Designing a nanobody against an MmcB family DNA repair protein

Target, the MmcB family DNA repair protein from Maricaulis: MSRDDVASTANPLIDDAQALTRGAARLLWHMGYSAVPEFSLPDGRRADLAALGRKGEITIIEIKSGLADFRADSKWTNYAGYCDRLYFAVSERFPRDVIPDDAGLIIADGFGGAIVRESPILKLAPARRKALTLRFARAAADRLMRVGEPSADTASTAD

Starting nanobody (both chains are numbered sequentially): QVQLQESGGGLVQAGGSLRLSCAASGSTSSIDEMGWYRQAPGKQRELVAVISSGGAGYADSVKGRFTISRDNAKNTVYLQMDSLRPEDTAVYYCNAFVGRLIFLFYWGQGTQVTVSS

Modelled complex:
């Protein structure tokens, strides 16, 4: 086998943050959501995923690949003001009991995911919903215009 | 923007081998991962193997029997399937995933693999 024909027994692609993101994105797509990664919020934070439902429901998903990642994110409650639902997405190997009861829980891997605990409904103020919906639409459209450009996939735009 | 073309499917006896190929064309520099899914009659499509710059991953049902690889010069991904079993019978689909700025999923048309006992 050449070097390009890698046979691997390691599972970092299944359980790392990129794999969890892929699985969560596939779940959202099958649920009928439109989602973007790395969504910039008005307070300067960046959500790992933001999803927009068919009737305008806004969902934020925070990817946690391990306990160190979870513990470093001391301000996750700040996302609650910017969405109707908030989920953590973690692997099957993640200790679920450290995840707060007041957020939803998705178990994911590189293959997909499932909601194992529904998020409470977090009331989103109408003016904030309008602003976030516009922000989502502009972010998605601007990023789509960059698809296929050389190095465009690493270029960041302020949302 | 990305087109995927599978080849290499066919009929093979149990214990045999097949090599699937998927050639990607179009805006291929943006692809983060390529992989193979399969769908047996009456079942849901399931991921079989995935490859990216970070390595390869496999579904438990195929570990040790299937090997995914990539030829970057040809923008082609291969699935070497060894020790085939009747339960591997399915349509195999190539998939490409872009997930850096937006999420994009591209699919091939599928290639039939049939494993006779």
């Amino acid at each position: 086998m050449s070097r390009d024909d890698v046979a691997s027994t390691a599972n970092p692609l299944i359980d790392d943050a990129q794999a969890l993101t892929r699985g969560a994105a596939r779940l959202l797509w099958h649920m009928g959501y439109s989602a973007v990664p790395e969504f910039s919020l008005p307070d300067g934070r960046r959500a790992d995923l933001a999803a927009l439902g068919r009737k305008g429901e806004i969902t934020i998903i925070e990817i946690k690949s391990g306990l160190a990642d979870f513990r470093a994110d001391s301000k996750w409650t700040n996302y609650a003001g910017y969405c109707d639902r908030l989920y953590f997405a973690v692997s099957e190997r993640f200790p679920r009991d450290v995840i707060p009861d007041d957020a939803g829980l998705i178990i994911a891997d590189g293959f997909g995911g499932a909601i194992v605990r529904e998020s409470p409904i977090l009331k989103l103020a109408p003016a904030r919903r309008k602003a976030l919906t516009l922000r989502f639409a502009r972010a998605a459209a601007d990023r789509l215009m960059r698809v296929g450009e050389p190095s465009a996939d690493t270029a960041s735009t302020a949302d | 923007q990305v087109q995927l073309q599978e080849s290499g499917g066919g009929l093979v006896q149990a214990g045999g081998s097949l090599r699937l190929s998927c050639a990607a064309s179009g805006s291929t520099s943006s692809i983060d991962e390529m992989g193979w899914y399969r769908q047996a009659p009456g079942k849901q499509r399931e991921l079989v193997a995935v490859i990216s710059s970070g390595g390869a991953g496999y579904a438990d049902s195929v570990k040790g029997r299937f090997t995914i690889s990539r030829d970057n010069a040809k923008n082609t991904v291969y699935l070497q399937m060894d020790s085939l079993r009747p339960e591997d019978t399915a349509v195999y689909y190539c998939n490409a995933f872009v997930g850096r700025l937006i999420f994009l999923f591209y699919w091939g048309q599928g290639t039939q693999v049939t494993v006779s006992s």

All structures and binding outcomes here are computed predictions rather than measurements.

1. What happens when the starting nanobody takes Val50Phe in CDR2 and Phe97Gln in CDR3? Prediction: The mutant ranks worse. Val50 has no regular partner on the target, while Phe97 rests against the target's Arg22, on a helix. The mutant cannot be placed reliably, so its contacts are unknown. Losing an aromatic face against arginine could be the cause, as could the added bulk at position 50. The starting sequence remains the working design.

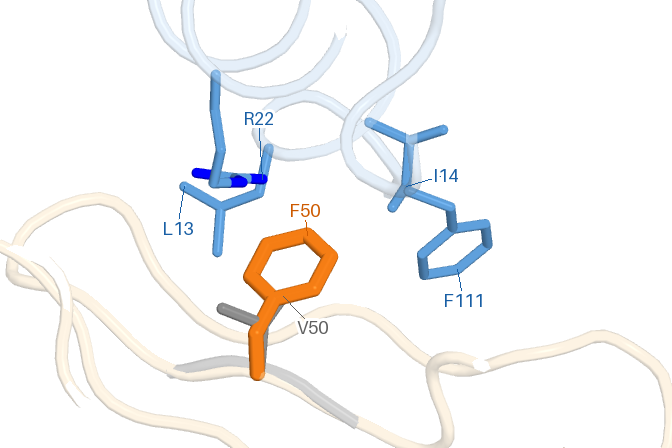
Val50Phe, overlaid on the earlier pose near Leu13, Ile14, Arg22 and Phe111, with the old side chain gray, the new one orange and target residues blue. In every panel, a dashed line is a polar contact in that particular model; the text goes by what most predictions agree on, which may be fewer bonds.

2. How does Ile102Glu in CDR3 fare? Prediction: It is expected to hurt. Ile102 lies against Arg143, Leu144 and Val147 on a second target helix, and with glutamate no dependable pose emerges. Although an arginine is nearby, this patch is largely hydrophobic and probably suits a carboxylate poorly. Ile102 stays.

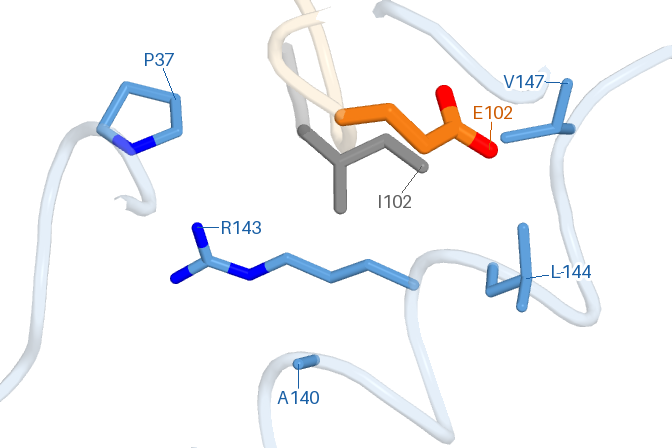
Ile102Glu, overlaid on the earlier pose near the target's Arg143, Leu144 and Val147.

3. What about the opposite charge, Ile102Arg? Prediction: This is also computed to be unfavorable. The mutant's placement is again uncertain, and it is set aside. Since both charges fare poorly, the likely problem is giving up a compact hydrocarbon beside the target's Leu144 and Val147.

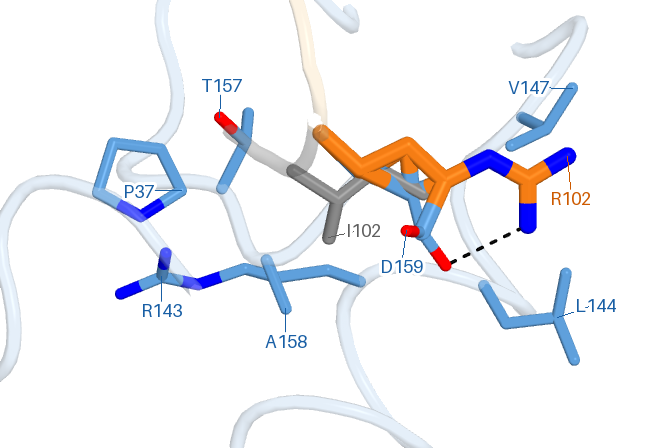
Ile102Arg with the target's Pro37, Arg143, Leu144 and Val147.

4. What follows from pairing Leu101Asn with Ile102Val in CDR3? Prediction: The ranking is essentially unchanged. Asn101 loses leucine's packing against the target's Arg143 but keeps the hydrogen bond to it, which comes from the binder's backbone. Val102 only grazes the target's Pro37, Arg143 and Val147. Looser packing thus seems tolerable here, perhaps because that bond survives and position 102 stays aliphatic. Neither mutation is kept.

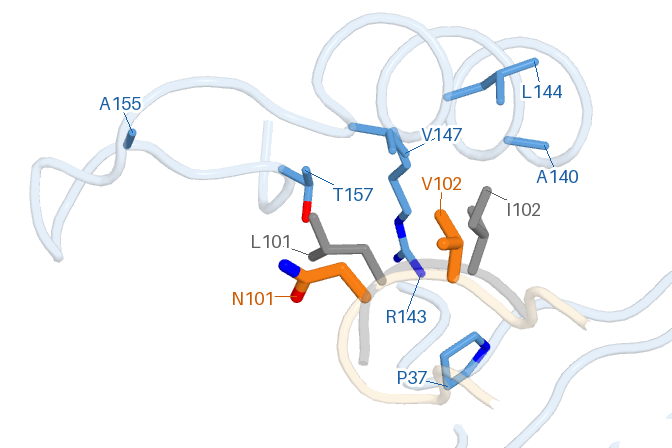
Leu101Asn and Ile102Val with the target's Pro37, Arg143, Leu144 and Val147.

5. What is the effect of Phe103Trp in CDR3? Prediction: The modelled interface deteriorates. Phe103 sits in a pocket formed by the target's helical Thr21 and Ala25 and its strand residues Ala35, Val36, Pro37 and Leu49. The tryptophan mutant finds no convincing pose, suggesting that a pocket suited to one ring has too little room for two. Phe103 is retained.

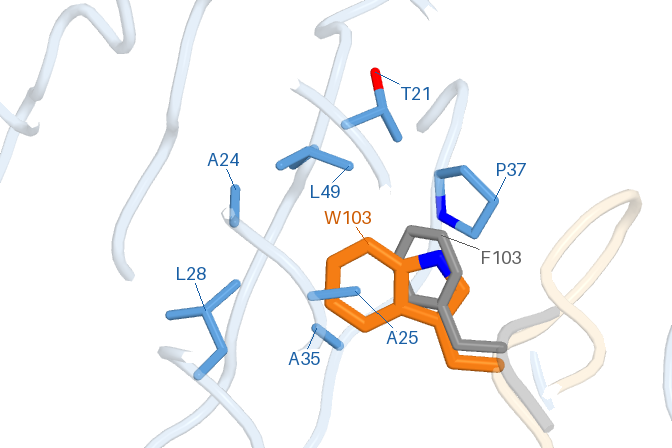
Phe103Trp with the target's Thr21, Ala25, Ala35, Pro37 and Leu49.

6. Does Ser29Thr in CDR1 matter? Prediction: It is computed to be about neutral. Ser29 makes no lasting contact, and threonine merely brushes Asp153 near the end of the target chain. An extra methyl group at the margin of the interface apparently has little to do. The working design is unchanged.

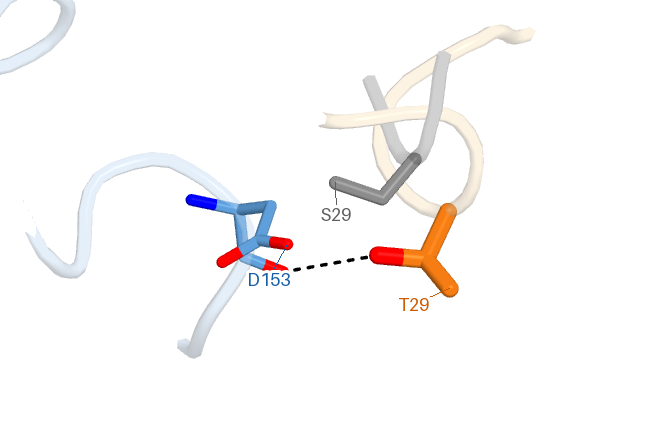
Ser29Thr with the target's Asp153.

7. How do Gly57Glu in CDR2 and Phe97Ala in CDR3 fare together? Prediction: The pair ranks worse. Gly57 only skims the target's loop residue Leu13, whereas Phe97 packs against Arg22. The mutant has no trustworthy pose, and this comparison alone cannot separate the added charge from the missing ring. Both mutations are dropped.

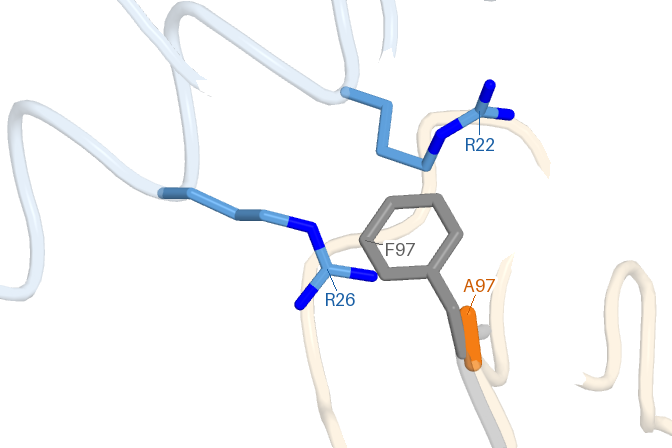
Phe97Ala, overlaid on the earlier pose near the target's Arg22 and Arg26.

8. What does Ile102Trp do? Prediction: It is expected to hurt. Isoleucine's contacts with the target's Arg143, Leu144 and Val147 give way to an unresolved placement. Together with the glutamate, arginine and valine mutants, this suggests that the site prefers a side chain that is both nonpolar and modest in size. Isoleucine stays.

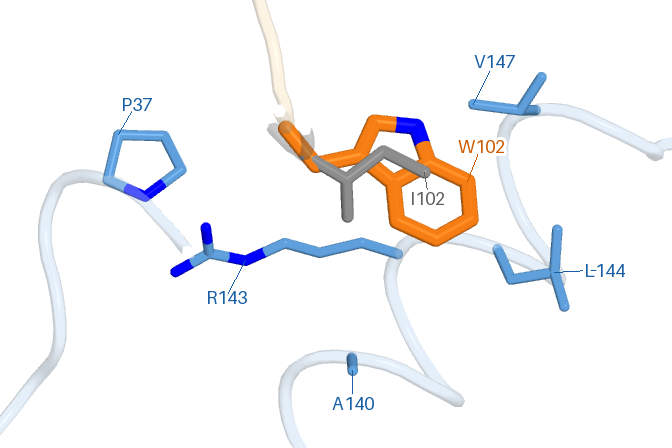
Ile102Trp with the target's Ala140, Arg143, Leu144 and Val147.

9. And Phe97Ala on its own? Prediction: The mutation is computed to be unfavorable. The ring that lay against the target's Arg22 is gone, and no reliable pose is found. Removing it is therefore enough to lower the ranking, plausibly because an aromatic face packs well against arginine. That could account for mutants 1 and 7, though it does not show that their other mutations are harmless. Phe97 is kept.

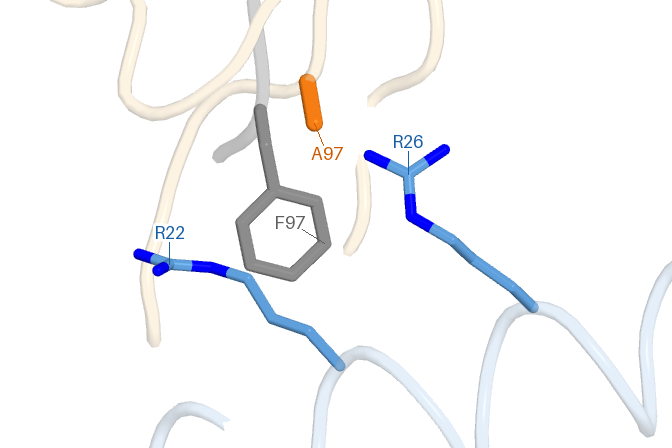
Phe97Ala with the target's Arg22 and Arg26.

10. What comes of Gly55Tyr in CDR2? Prediction: The mutant ranks far better. Glycine hardly reaches the target's Leu13, but tyrosine packs against the loop residue Gly110 and hydrogen-bonds to the backbone of Phe111. The nanobody shifts, so that its Ser52 bonds to the target's Arg22, its Ile102 trades Val147 for Ala140, and its Phe105 leaves Arg26. A ring that can both pack and hydrogen-bond probably gives CDR2 an anchor it lacked. This becomes the working design.

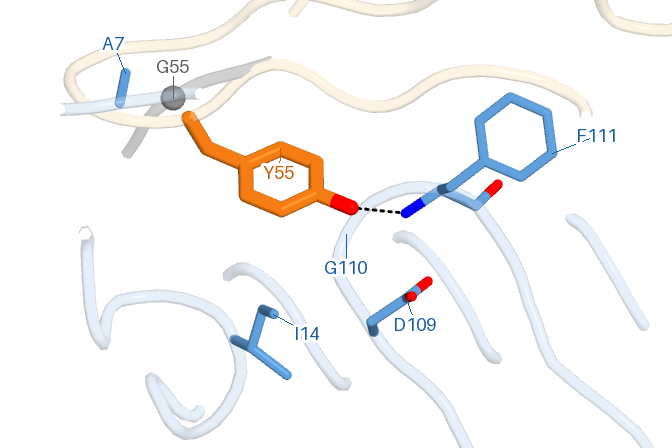
Gly55Tyr, with the old binder overlaid on the new pose, near the target's Ile14, Asp109, Gly110 and Phe111.

11. What if Gly54Arg in CDR2 and Gly99Arg in CDR3 are added? Prediction: The modelled interface improves. Position 54, previously without a steady partner, makes a backbone-to-backbone hydrogen bond with the target's Asn11. Position 99 goes from grazing the target's Pro37 to forming a salt bridge with Glu38.

As the pose adjusts, the binder's Phe97 gains packing with Arg26, and its Arg100 with Val147. The hydrogen bonds from Ser52 to Arg22 and from Tyr55 to Phe111 are lost, as is Ile102's contact with Ala140. Neither arginine can be credited alone, and both enter the working design.

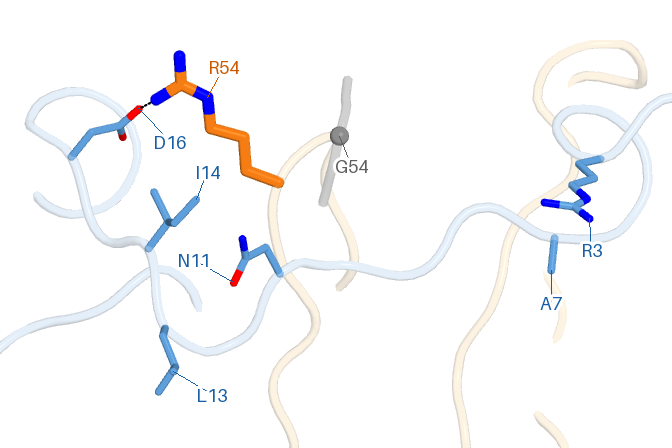
Gly54Arg with the target's Asn11, Leu13, Ile14 and Asp16.

12. How does Arg99Ser compare? Prediction: It is expected to help. The salt bridge with the target's Glu38 disappears, and serine instead touches and hydrogen-bonds to Arg22. In the shifted pose, the binder's Tyr37 loses its bond to Arg26 and its packing with His30, while Arg100 leaves Val147. The salt bridge is evidently dispensable, and an uncharged residue may sit more comfortably near the positive Arg22. Ser99 is carried forward.

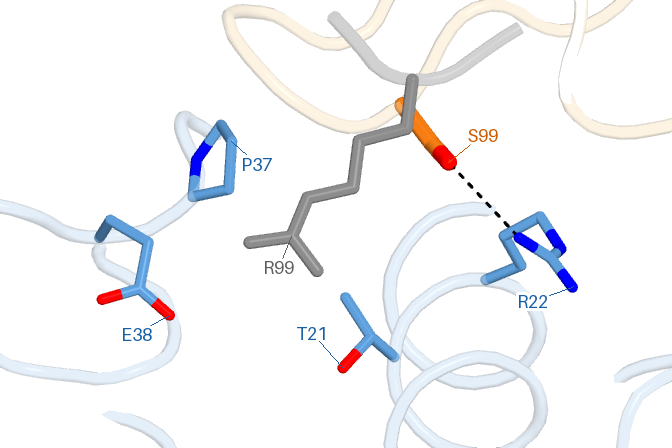
Arg99Ser with the target's Thr21, Arg22, Pro37 and Glu38.

13. What results from Asp32Glu in CDR1 together with Arg54Lys in CDR2? Prediction: The mutant ranks far worse. In the working design, Arg54 now both packs against the target's Asp16 and forms a salt bridge with it, and lysine keeps only the bridge. Glu32 turns a marginal contact with the target's Arg22 into a salt bridge. The pose moves, the binder's Tyr37 regains its bond to Arg26, and Tyr55 exchanges Ile14 for Pro12.

These contacts do not explain so large a drop, nor show which mutation causes it. Preserving charge is no guarantee of preserving the predicted fit. Both are discarded.

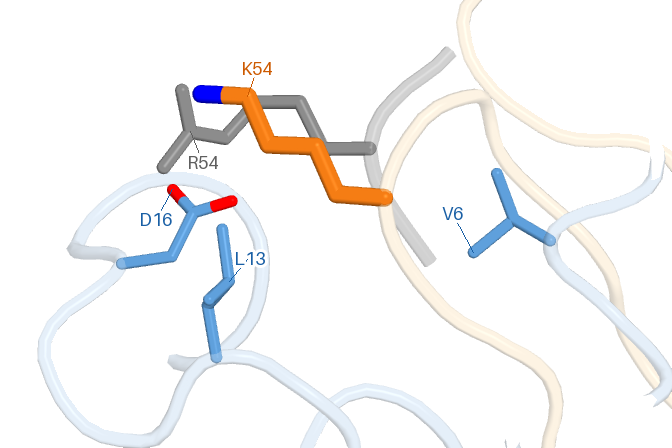
Arg54Lys with the target's Val6, Leu13 and Asp16.

14. What about Glu33Asp in CDR1 with Ser99Trp in CDR3? Prediction: The combination is computed to be favorable. The shorter Asp33 keeps salt bridges to the target's Arg22 and Arg26, though it no longer packs against Arg22. Trp99 gives up serine's contacts with Arg22 and spreads over Gln18, Thr21 and Pro37.

With another shift in pose, the binder's Asp32 settles against Arg22, and its framework Gln44 packs against His30 and bonds to that residue's backbone. The broad, uncharged ring plausibly contributes, but the two mutations are not tested separately. Both join the working design.

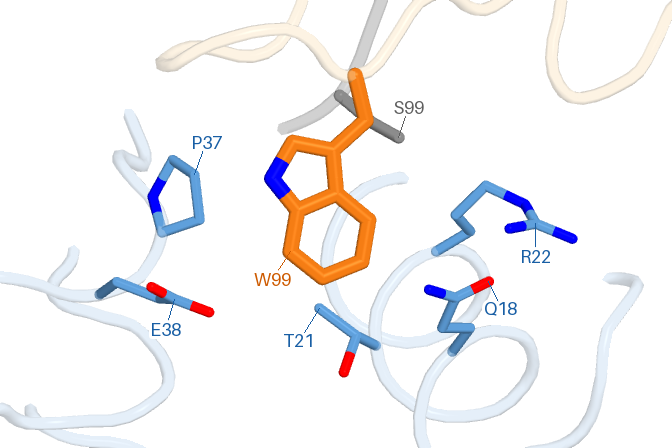
Ser99Trp with the target's Gln18, Thr21, Arg22 and Pro37.

15. What does Phe105Trp in CDR3 bring? Prediction: The modelled interface deteriorates. Phe105 rests against the target's Trp29, and the larger ring reaches Arg26 as well. However, the binder's Tyr37 loses its packing with Trp29, and Gln44 loses both interactions with His30. The added bulk seems to gain one local contact at the expense of the framework's fit. Phe105 stays.

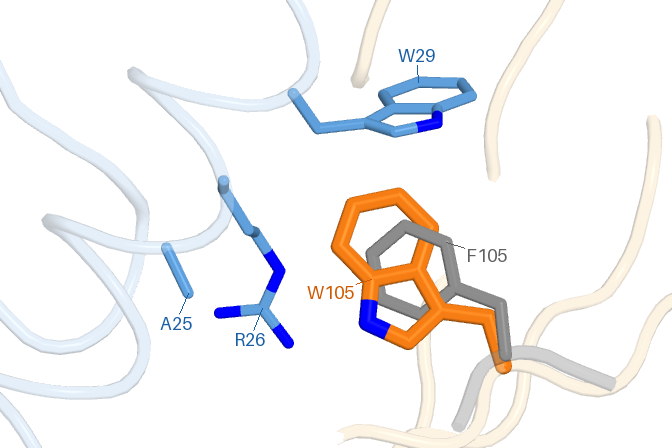
Phe105Trp with the target's Ala25, Arg26 and Trp29.

The best design overall is mutant 14, which carries Glu33Asp, Gly54Arg, Gly55Tyr and Gly99Trp relative to the start. It ranks far better than the starting nanobody, and its interface is predicted with confidence.

Final sequence: QVQLQESGGGLVQAGGSLRLSCAASGSTSSIDDMGWYRQAPGKQRELVAVISSRYAGYADSVKGRFTISRDNAKNTVYLQMDSLRPEDTAVYYCNAFVWRLIFLFYWGQGTQVTVSS

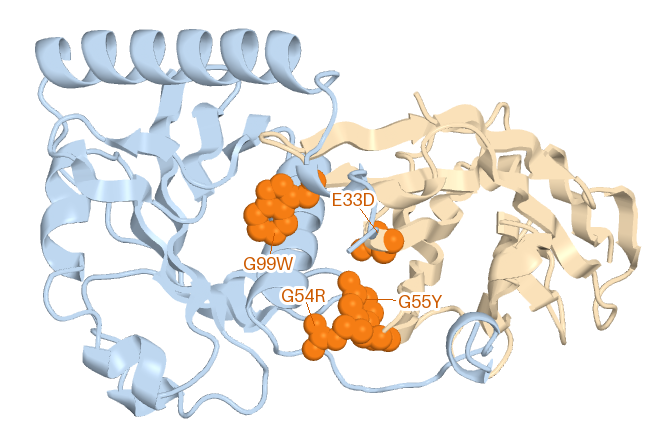
The final complex, with the target pale blue, the binder pale orange and side chains that differ from the start shown as orange spheres.

For this target, the predictions favor a CDR3 rich in aromatic and aliphatic side chains. The binder's Phe103 fills the pocket between helix and strands, Phe97 lies against the target's Arg22, Ala25 and Arg26, and Phe105 meets Trp29 alongside the framework's Tyr37 and Trp107. Position 102 suits a modest aliphatic residue beside the target's Arg143 and Leu144, while the backbone at 101 bonds to Arg143. Position 99 does best uncharged, with tryptophan in the top design.

Outside CDR3, the clearest predicted gain is tyrosine at 55, which ends up against the target's Ile14, Ala19 and Gly110, hydrogen-bonding to Arg22 and the Gly110 backbone. The favored design also sets an acid at 33 against the target's Arg22 and Arg26, and arginine at 54 against Asp16. The predictions argue against removing the ring at 97, placing charge or tryptophan at 102, enlarging 103 or 105 to tryptophan, and combining Asp32Glu with Arg54Lys.